The target is an Ig-like C2-type domain of human sialoadhesin.

Target sequence: PRHVTLTTLMDTGPGRLGLLLCRVDSDPPAQLRLLHGDRLVASTLQGVGGPEGSSPRLHVAVAPNTLRLEIHGAMLEDEGVYICEASNTLGQASASADFD

Starting minibinder sequence: SLSPAVKAEVRRFFRRKLERMIREVHRRSPQESMRMLRALVNFFVRVQGGDPEAAEVRALFDAFVAEHGGRFDDPEEVRALLRELLAVA

In silico complex, binder last:
Amino acid sequence: PRHVTLTTLMDTGPGRLGLLLCRVDSDPPAQLRLLHGDRLVASTLQGVGGPEGSSPRLHVAVAPNTLRLEIHGAMLEDEGVYICEASNTLGQASASADFD
Amino acid sequence: SLSPAVKAEVRRFFRRKLERMIREVHRRSPQESMRMLRALVNFFVRVQGGDPEAAEVRALFDAFVAEHGGRFDDPEEVRALLRELLAVA
């Protein structure tokens, strides 16, 4: 995996919609894992994952080398550092971004 | 699982957010500031785990909440807490 990017965007309107988009340049395609600090929140394998999975506020979309997370009604507890980890049989790469 | 690089990034985020909250403490009610701070402290402590600075941050925050009975009326007391947290993180 190469060129992992994690882009974050917060719409400050009444819905407080957060967008976290992870992309990677990888062949074979990479598995992507998105973490909030130490906790897995989404992956290309599980969709919404980790101990806090199955939240109606979190919507996950998966495509090759792409993981998109929408946070609907973003709360203070959703803020922090997010890390996207990409892996395949040939290696691993990651990127981080603040979501504030 | 918990790499030193991730912990360092989280500490940098924590410190930057505290600095901003100090500059803006009068733009919010003390109650809102404390809600924001609780979420930030919870995140920091979770990521740092058993590190001594995490224990101290938790203890300072909890003591402040207990001292005020959960009622926060004075933004300057919140500013003082924010400065204490910044000093130990």

All structures and binding effects described here are computed rather than measured.

The first variant carries Arg46→Gln in helix 2 of the binder. On the target, the arginine hydrogen-bonds to the backbone of His36, forms a salt bridge with Asp38 and lies against the like-charged Arg39. The variant is predicted to bind far less strongly than the starting design, which remains the baseline. No reliable bound arrangement emerges, so the glutamine's contacts are unknown. A shorter, neutral side chain cannot form the salt bridge, which may account for part of the loss.

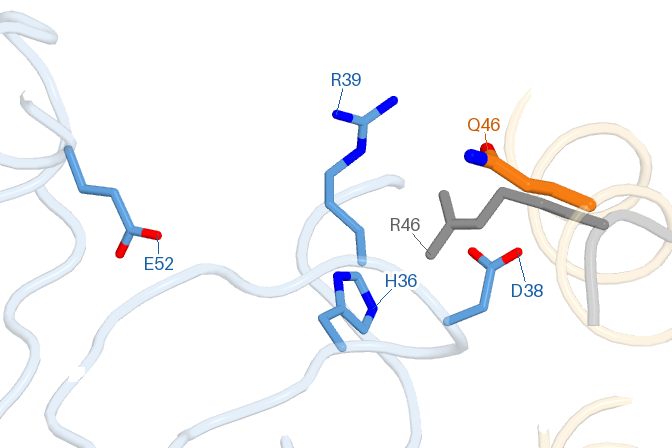
Arg46→Gln, with the old side chain in gray, the new one in orange, and target residues His36, Asp38, Arg39 and Glu52 in blue. In every panel, a dashed line is a polar contact in that particular model; the text goes by what most predictions agree on, which may be fewer bonds.

Val6→Gln alters a helix 1 residue that rests on Ile83, in a strand of the target. The computed affinity far exceeds that of the baseline, and the change is carried forward. Gln6 still rests on Ile83, which the binder's Leu2 now also reaches, while its Arg46 loses close packing with target Asp38. A longer side chain with a polar tip may suit this site by covering Ile83 while leaving its amide in water, although the contacts alone do not explain so large a gain.

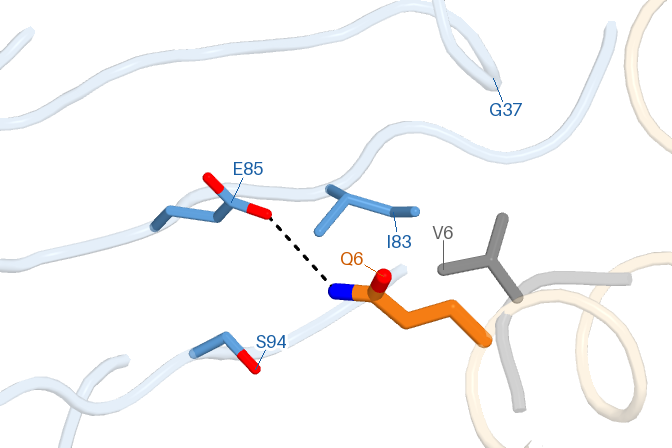
Val6→Gln beside target residues Gly37, Ile83, Glu85 and Ser94.

Arg28→Tyr falls in a binder loop, where the arginine has no lasting contact with the target. After this change, the binder is expected to hold on about as tightly as the baseline does, and Arg28 is retained. The tyrosine makes no lasting contact either, which probably explains why exchanging a charge for a ring matters so little.

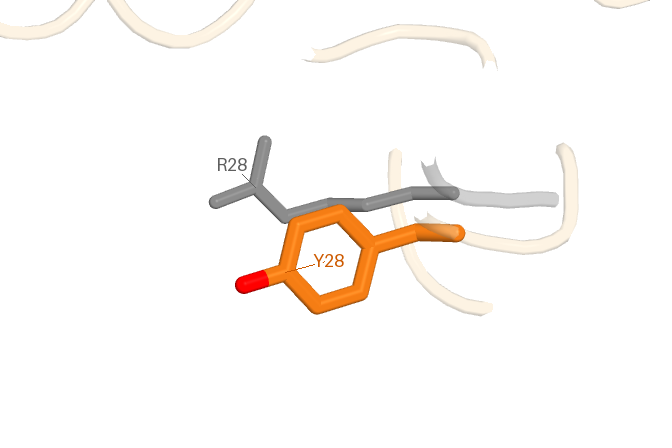
Arg28→Tyr, with no target residue near enough to be drawn.

Gln6→Leu replaces the glutamine lying on target Ile83 with a branched hydrocarbon. In the prediction, this variant binds far less strongly than the baseline, so Gln6 stays. The binder cannot be placed on the target with confidence. Leucine might seem a natural partner for isoleucine, but the result suggests that shape or polarity matters more here than hydrophobicity.

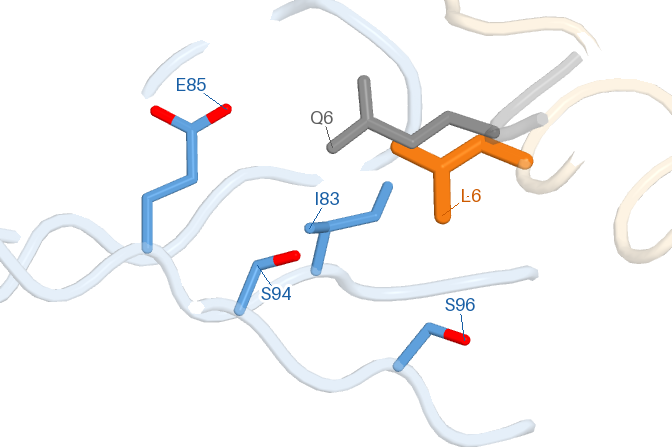
Gln6→Leu with target residues Ile83, Glu85, Ser94 and Ser96.

Glu9→Arg reverses a charge in helix 1, where the baseline's glutamate only grazes target Val81 and Ser96. The modelled affinity exceeds that of the baseline, and this variant, carrying both Gln6 and Arg9, takes its place. The arginine lies against Val81 and Ser96 and forms a salt bridge with target Asp98. The likely benefit is that its long stem covers the strand surface while its positive tip complements an acidic region that would tend to repel glutamate.

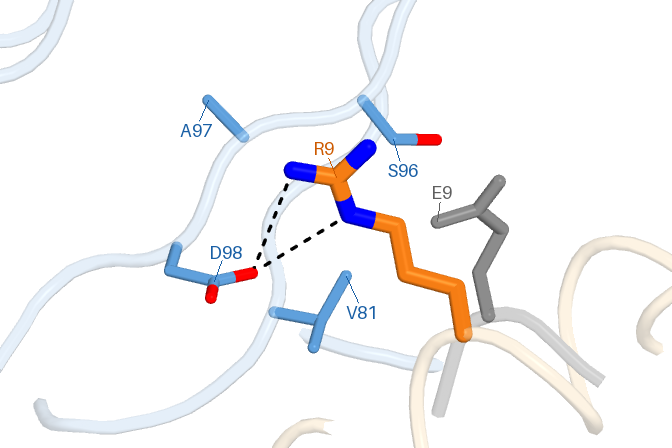
Glu9→Arg with target residues Val81, Ser96, Ala97 and Asp98.

In helix 2, Met36→Gln changes a side chain that leans on Leu76, in a helix of the target. The binder is predicted to hold on about as tightly as the baseline does, and the change is not adopted. Glutamine leans on Leu76 as well, so this contact seems to tolerate a polar residue of similar length.

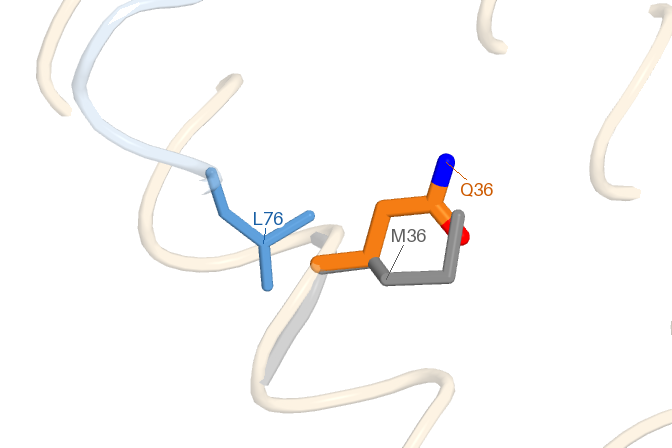
Met36→Gln next to target Leu76.

Arg46→Lys preserves the positive charge of the residue that engages the target's His36 backbone, Asp38 and Arg39. It seems from the calculation that this variant binds far less strongly than the baseline, and it is set aside. Lysine keeps the Asp38 salt bridge but loses the backbone hydrogen bond and the contact with Arg39. Elsewhere, binder Arg16 gains a salt bridge with target Asp100, and binder Ala39 leaves target Glu77. Charge alone appears insufficient: arginine's broad, flat guanidinium group can serve several partners at once in a way that lysine's amine probably cannot.

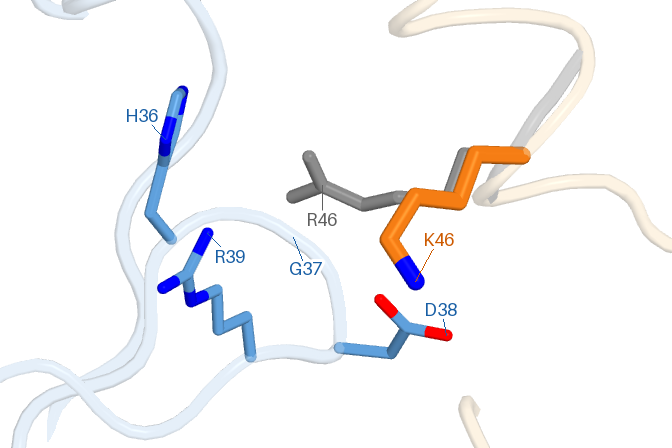
Arg46→Lys with target residues His36, Gly37, Asp38 and Arg39.

Arg9→Asp puts a short acid in place of the arginine that covers target Val81 and Ser96 and pairs with Asp98. The predicted affinity trails that of the baseline, which keeps Arg9. Aspartate merely brushes Val81 and Ser96, and the salt bridge is gone. It presumably lacks both the reach and the charge that this surface favors.

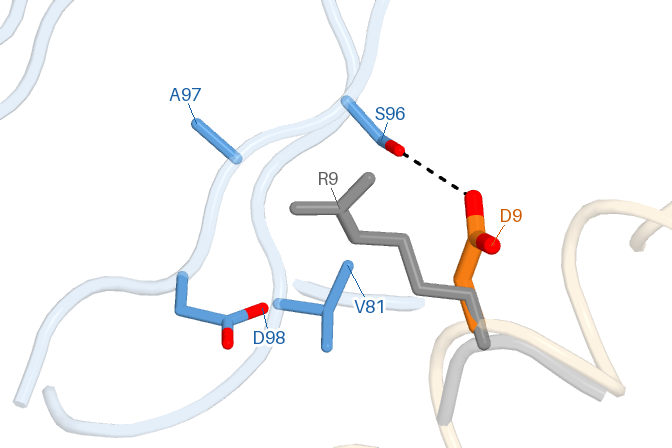
Arg9→Asp with target residues Val81, Ser96, Ala97 and Asp98.

Phe13→Ile concerns the helix 1 ring that spreads over target Gly80, Val81, Asp98 and Asp100. After the change, the binder is expected to hold on far more loosely than the baseline does, and Phe13 is kept. The modelling yields no dependable complex. Because glycine has no side chain, the surface at Gly80 may call for a broad, flat partner, which the smaller, branched isoleucine cannot provide.

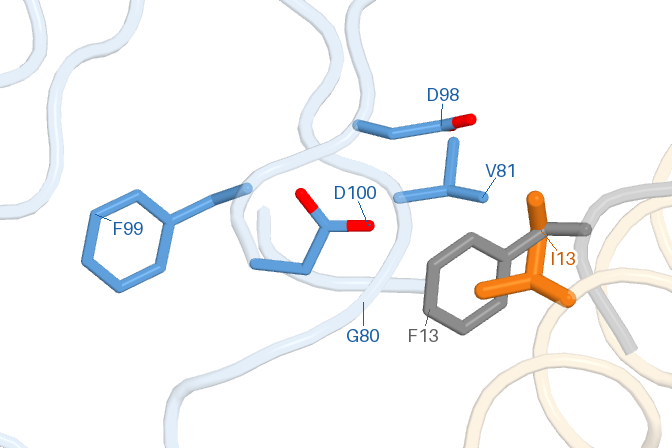
Phe13→Ile with target residues Gly80, Val81, Asp98, Phe99 and Asp100.

Phe43→Tyr adds a hydroxyl to the helix 2 ring seated against target His36, Gly37, Gly80 and Val81. The variant is computed to bind far less strongly than the baseline and is dropped. Tyrosine still meets His36 and Gly80 and hydrogen-bonds to the Val81 backbone, but no longer packs against Gly37 or Val81. Binder Phe13 gains contact with target Glu79, whereas binder Ala39 and Val47 part from target Leu76 and Gly37, respectively. Making room for the hydroxyl probably displaces helix 2, at a cost the new hydrogen bond does not repay.

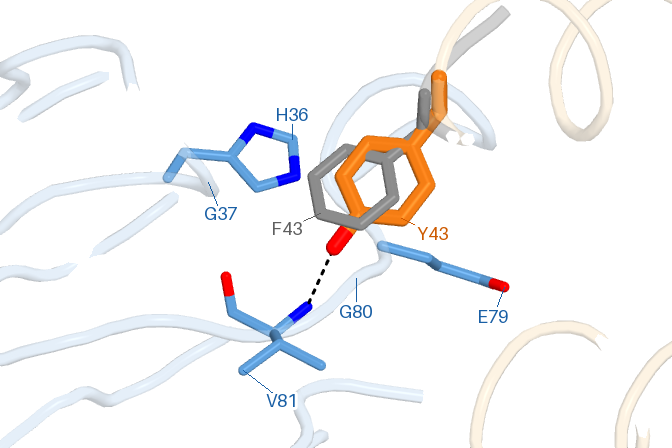
Phe43→Tyr among target residues His36, Gly37, Glu79, Gly80 and Val81.

Arg35→Gln removes a charge from a helix 2 residue that only skims target Leu76. The expected affinity roughly equals that of the baseline, which stands unchanged. Glutamine touches Leu76 just as lightly, suggesting that this peripheral position contributes little with either side chain.

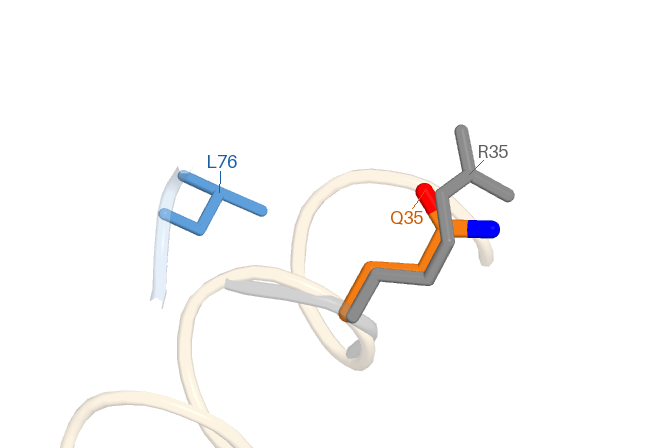
Arg35→Gln near target Leu76.

Phe43→Gln substitutes a flexible amide for the ring that contacts target His36, Gly37, Gly80 and Val81. The modelled binder holds on far more loosely than the baseline does, so Phe43 remains. Glutamine hydrogen-bonds to target His36 and the backbone of Glu79, a residue that binder Phe13 now also touches. However, binder Ala39 loses target Leu76 and Glu77, and binder Arg46 loses its bond to the His36 backbone. Polar bonds again seem a poor exchange for the fit of the phenyl ring, which may also position its neighbors.

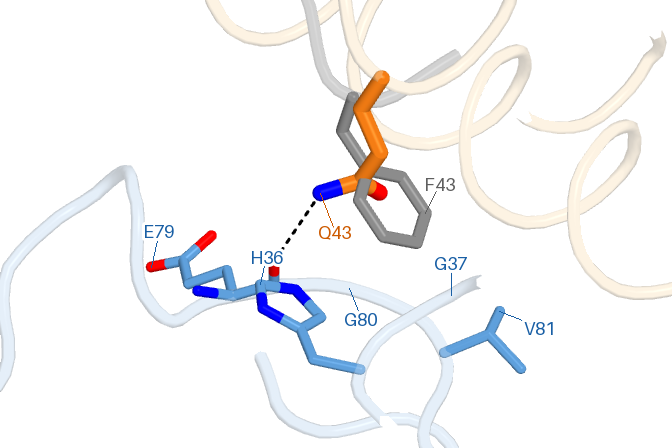
Phe43→Gln among target residues His36, Gly37, Glu79, Gly80 and Val81.

Arg46→Tyr places an aromatic residue where arginine meets the target's His36 backbone, Asp38 and Arg39. This variant is predicted to bind far less strongly than the baseline and is not retained. No trustworthy binding geometry is found. Tyrosine is large and can donate a hydrogen bond, but it probably cannot replace arginine's combination of charge, reach and bonding geometry.

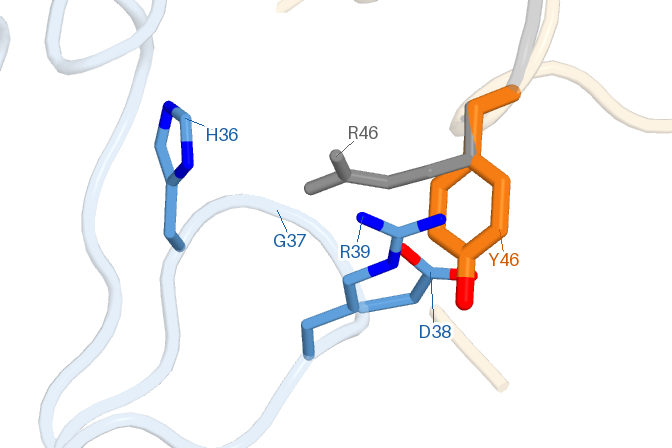
Arg46→Tyr, laid onto the baseline's pose, with target residues His36, Gly37, Asp38 and Arg39.

Arg20→Asn shortens a helix 1 residue that forms a salt bridge with target Asp100. The computed affinity is about equal to that of the baseline, and Arg20 stays. Asparagine has no persistent contact with the target, but the binder's Arg16, a helical turn away, picks up a salt bridge with Asp100. The neighboring positive charge may therefore compensate.

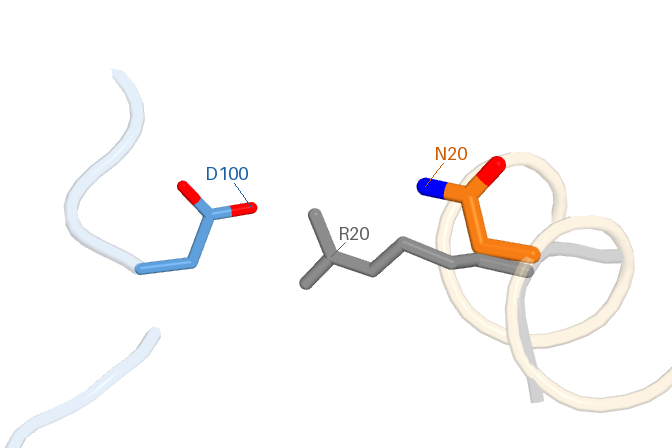
Arg20→Asn with target Asp100.

Phe43→Ile keeps a hydrophobic side chain at the position facing target His36, Gly37, Gly80 and Val81. After this change, the predicted hold on the target is far looser than the baseline's, and the variant is discarded. Isoleucine scarcely reaches His36. Binder Arg46 comes to lie against target Asp38 but loses its hydrogen bond to the His36 backbone, and binder Ala39 separates from target Leu76. The site appears to need the size and flatness of the ring as well as its nonpolar character.

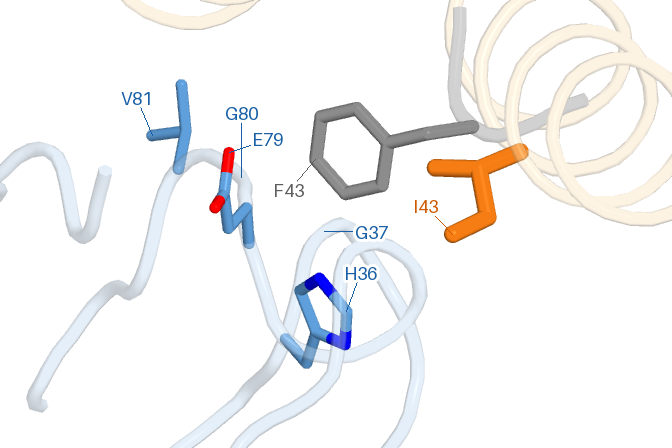
Phe43→Ile among target residues His36, Gly37, Glu79, Gly80 and Val81.

Val47→Met lengthens the helix 2 side chain that sits against Gly37, in a target loop. The calculation suggests that this variant binds far less strongly than the baseline, which retains Val47. No well-defined complex is obtained. One plausible reading is that the helix approaches the loop too closely to accommodate methionine.

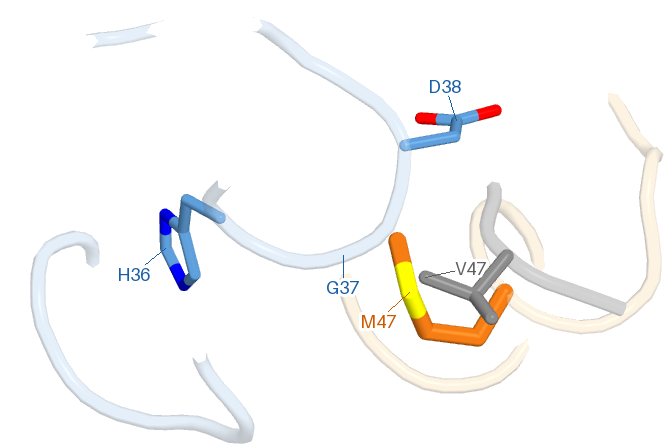
Val47→Met beside target residues His36, Gly37 and Asp38.

Arg16→Lys exchanges one basic residue for another at a helix 1 position paired with target Asp98. The predicted affinity approximately matches that of the baseline, and the change is not taken up. Lysine preserves the salt bridge, so a positive charge seems to suffice here, in contrast to binder position 46.

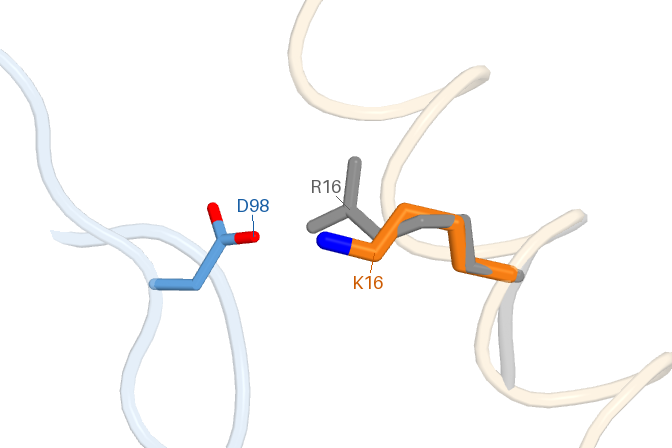
Arg16→Lys with target Asp98.

Arg9→Phe introduces a ring where arginine lies on target Val81 and Ser96 and bridges to Asp98. The binder is expected to hold on more loosely than the baseline does, so Arg9 is kept. Phenylalanine covers Val81 and Ser96 and extends to target Ala97, but the salt bridge disappears and binder Ala39 loses target Glu77. The added packing apparently does not make up for the missing charge pair.

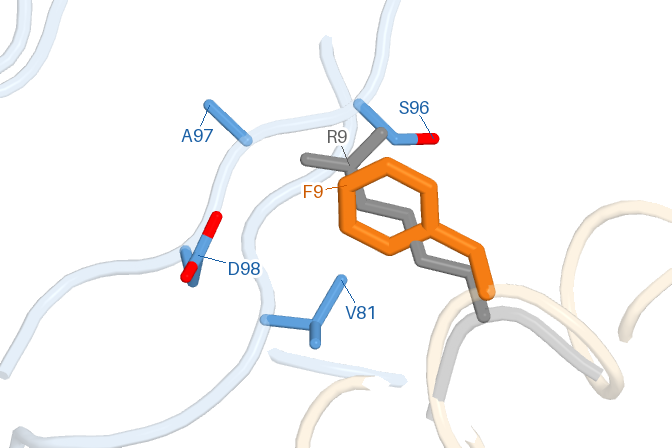
Arg9→Phe with target residues Val81, Ser96, Ala97 and Asp98.

Gln6→Met replaces the glutamine on target Ile83 with a nonpolar residue of similar length. The variant is modelled as binding less strongly than the baseline, and Gln6 remains. Methionine contacts both Ile83 and target Ser96, while binder Arg9 switches from packing against Ser96 to hydrogen-bonding with it. These contacts do not clearly explain the decline. Since the loss is milder than with leucine, both a slender shape and a polar tip may contribute to glutamine's advantage.

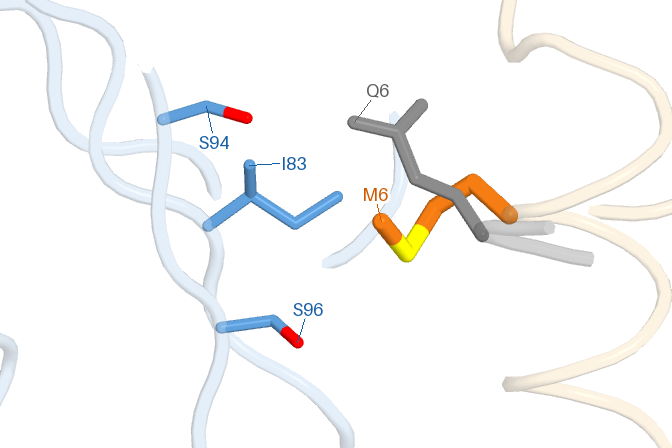
Gln6→Met with target residues Ile83, Ser94 and Ser96.

The best design overall carries Val6→Gln and Glu9→Arg. Its interface is modelled with confidence, and it is predicted to bind far more strongly than the starting design.

Final sequence: SLSPAQKARVRRFFRRKLERMIREVHRRSPQESMRMLRALVNFFVRVQGGDPEAAEVRALFDAFVAEHGGRFDDPEEVRALLRELLAVA

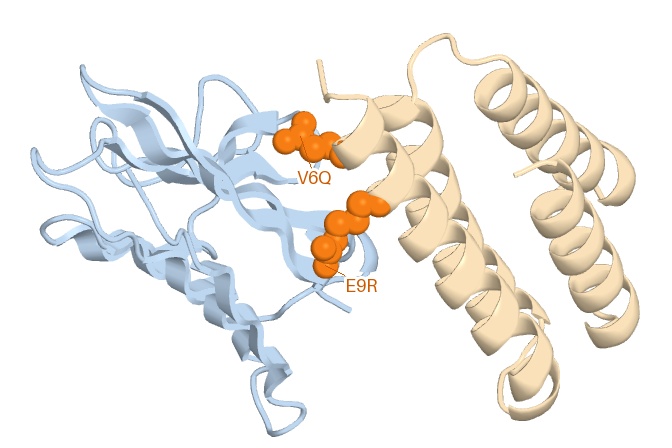
The final complex, with the target in pale blue, the binder in pale orange, and the changed side chains, Gln6 and Arg9, as orange spheres.

Taken together, the predictions favor a binder that lays Phe13 and Phe43 over the target's Gly80 and Val81, keeps a compact Val47 against target Gly37, and uses arginine at position 46 to engage the target's His36 backbone and Asp38 together. Along helix 1, they favor glutamine at position 6, over target Ile83, and arginine at position 9, which joins the binder's Arg16, Lys17 and Arg20 in facing the acidic target residues Glu79, Asp98 and Asp100. Binder positions 16, 20, 28, 35 and 36 each tolerate the one substitution tried. The predictions argue against hydrophobic residues at position 6, an acid or phenylalanine at 9, isoleucine at 13 and a longer side chain at 47. They also disfavor even conservative replacements of Phe43 and Arg46, where a new hydrogen bond or a preserved charge does not appear to compensate for the lost fit.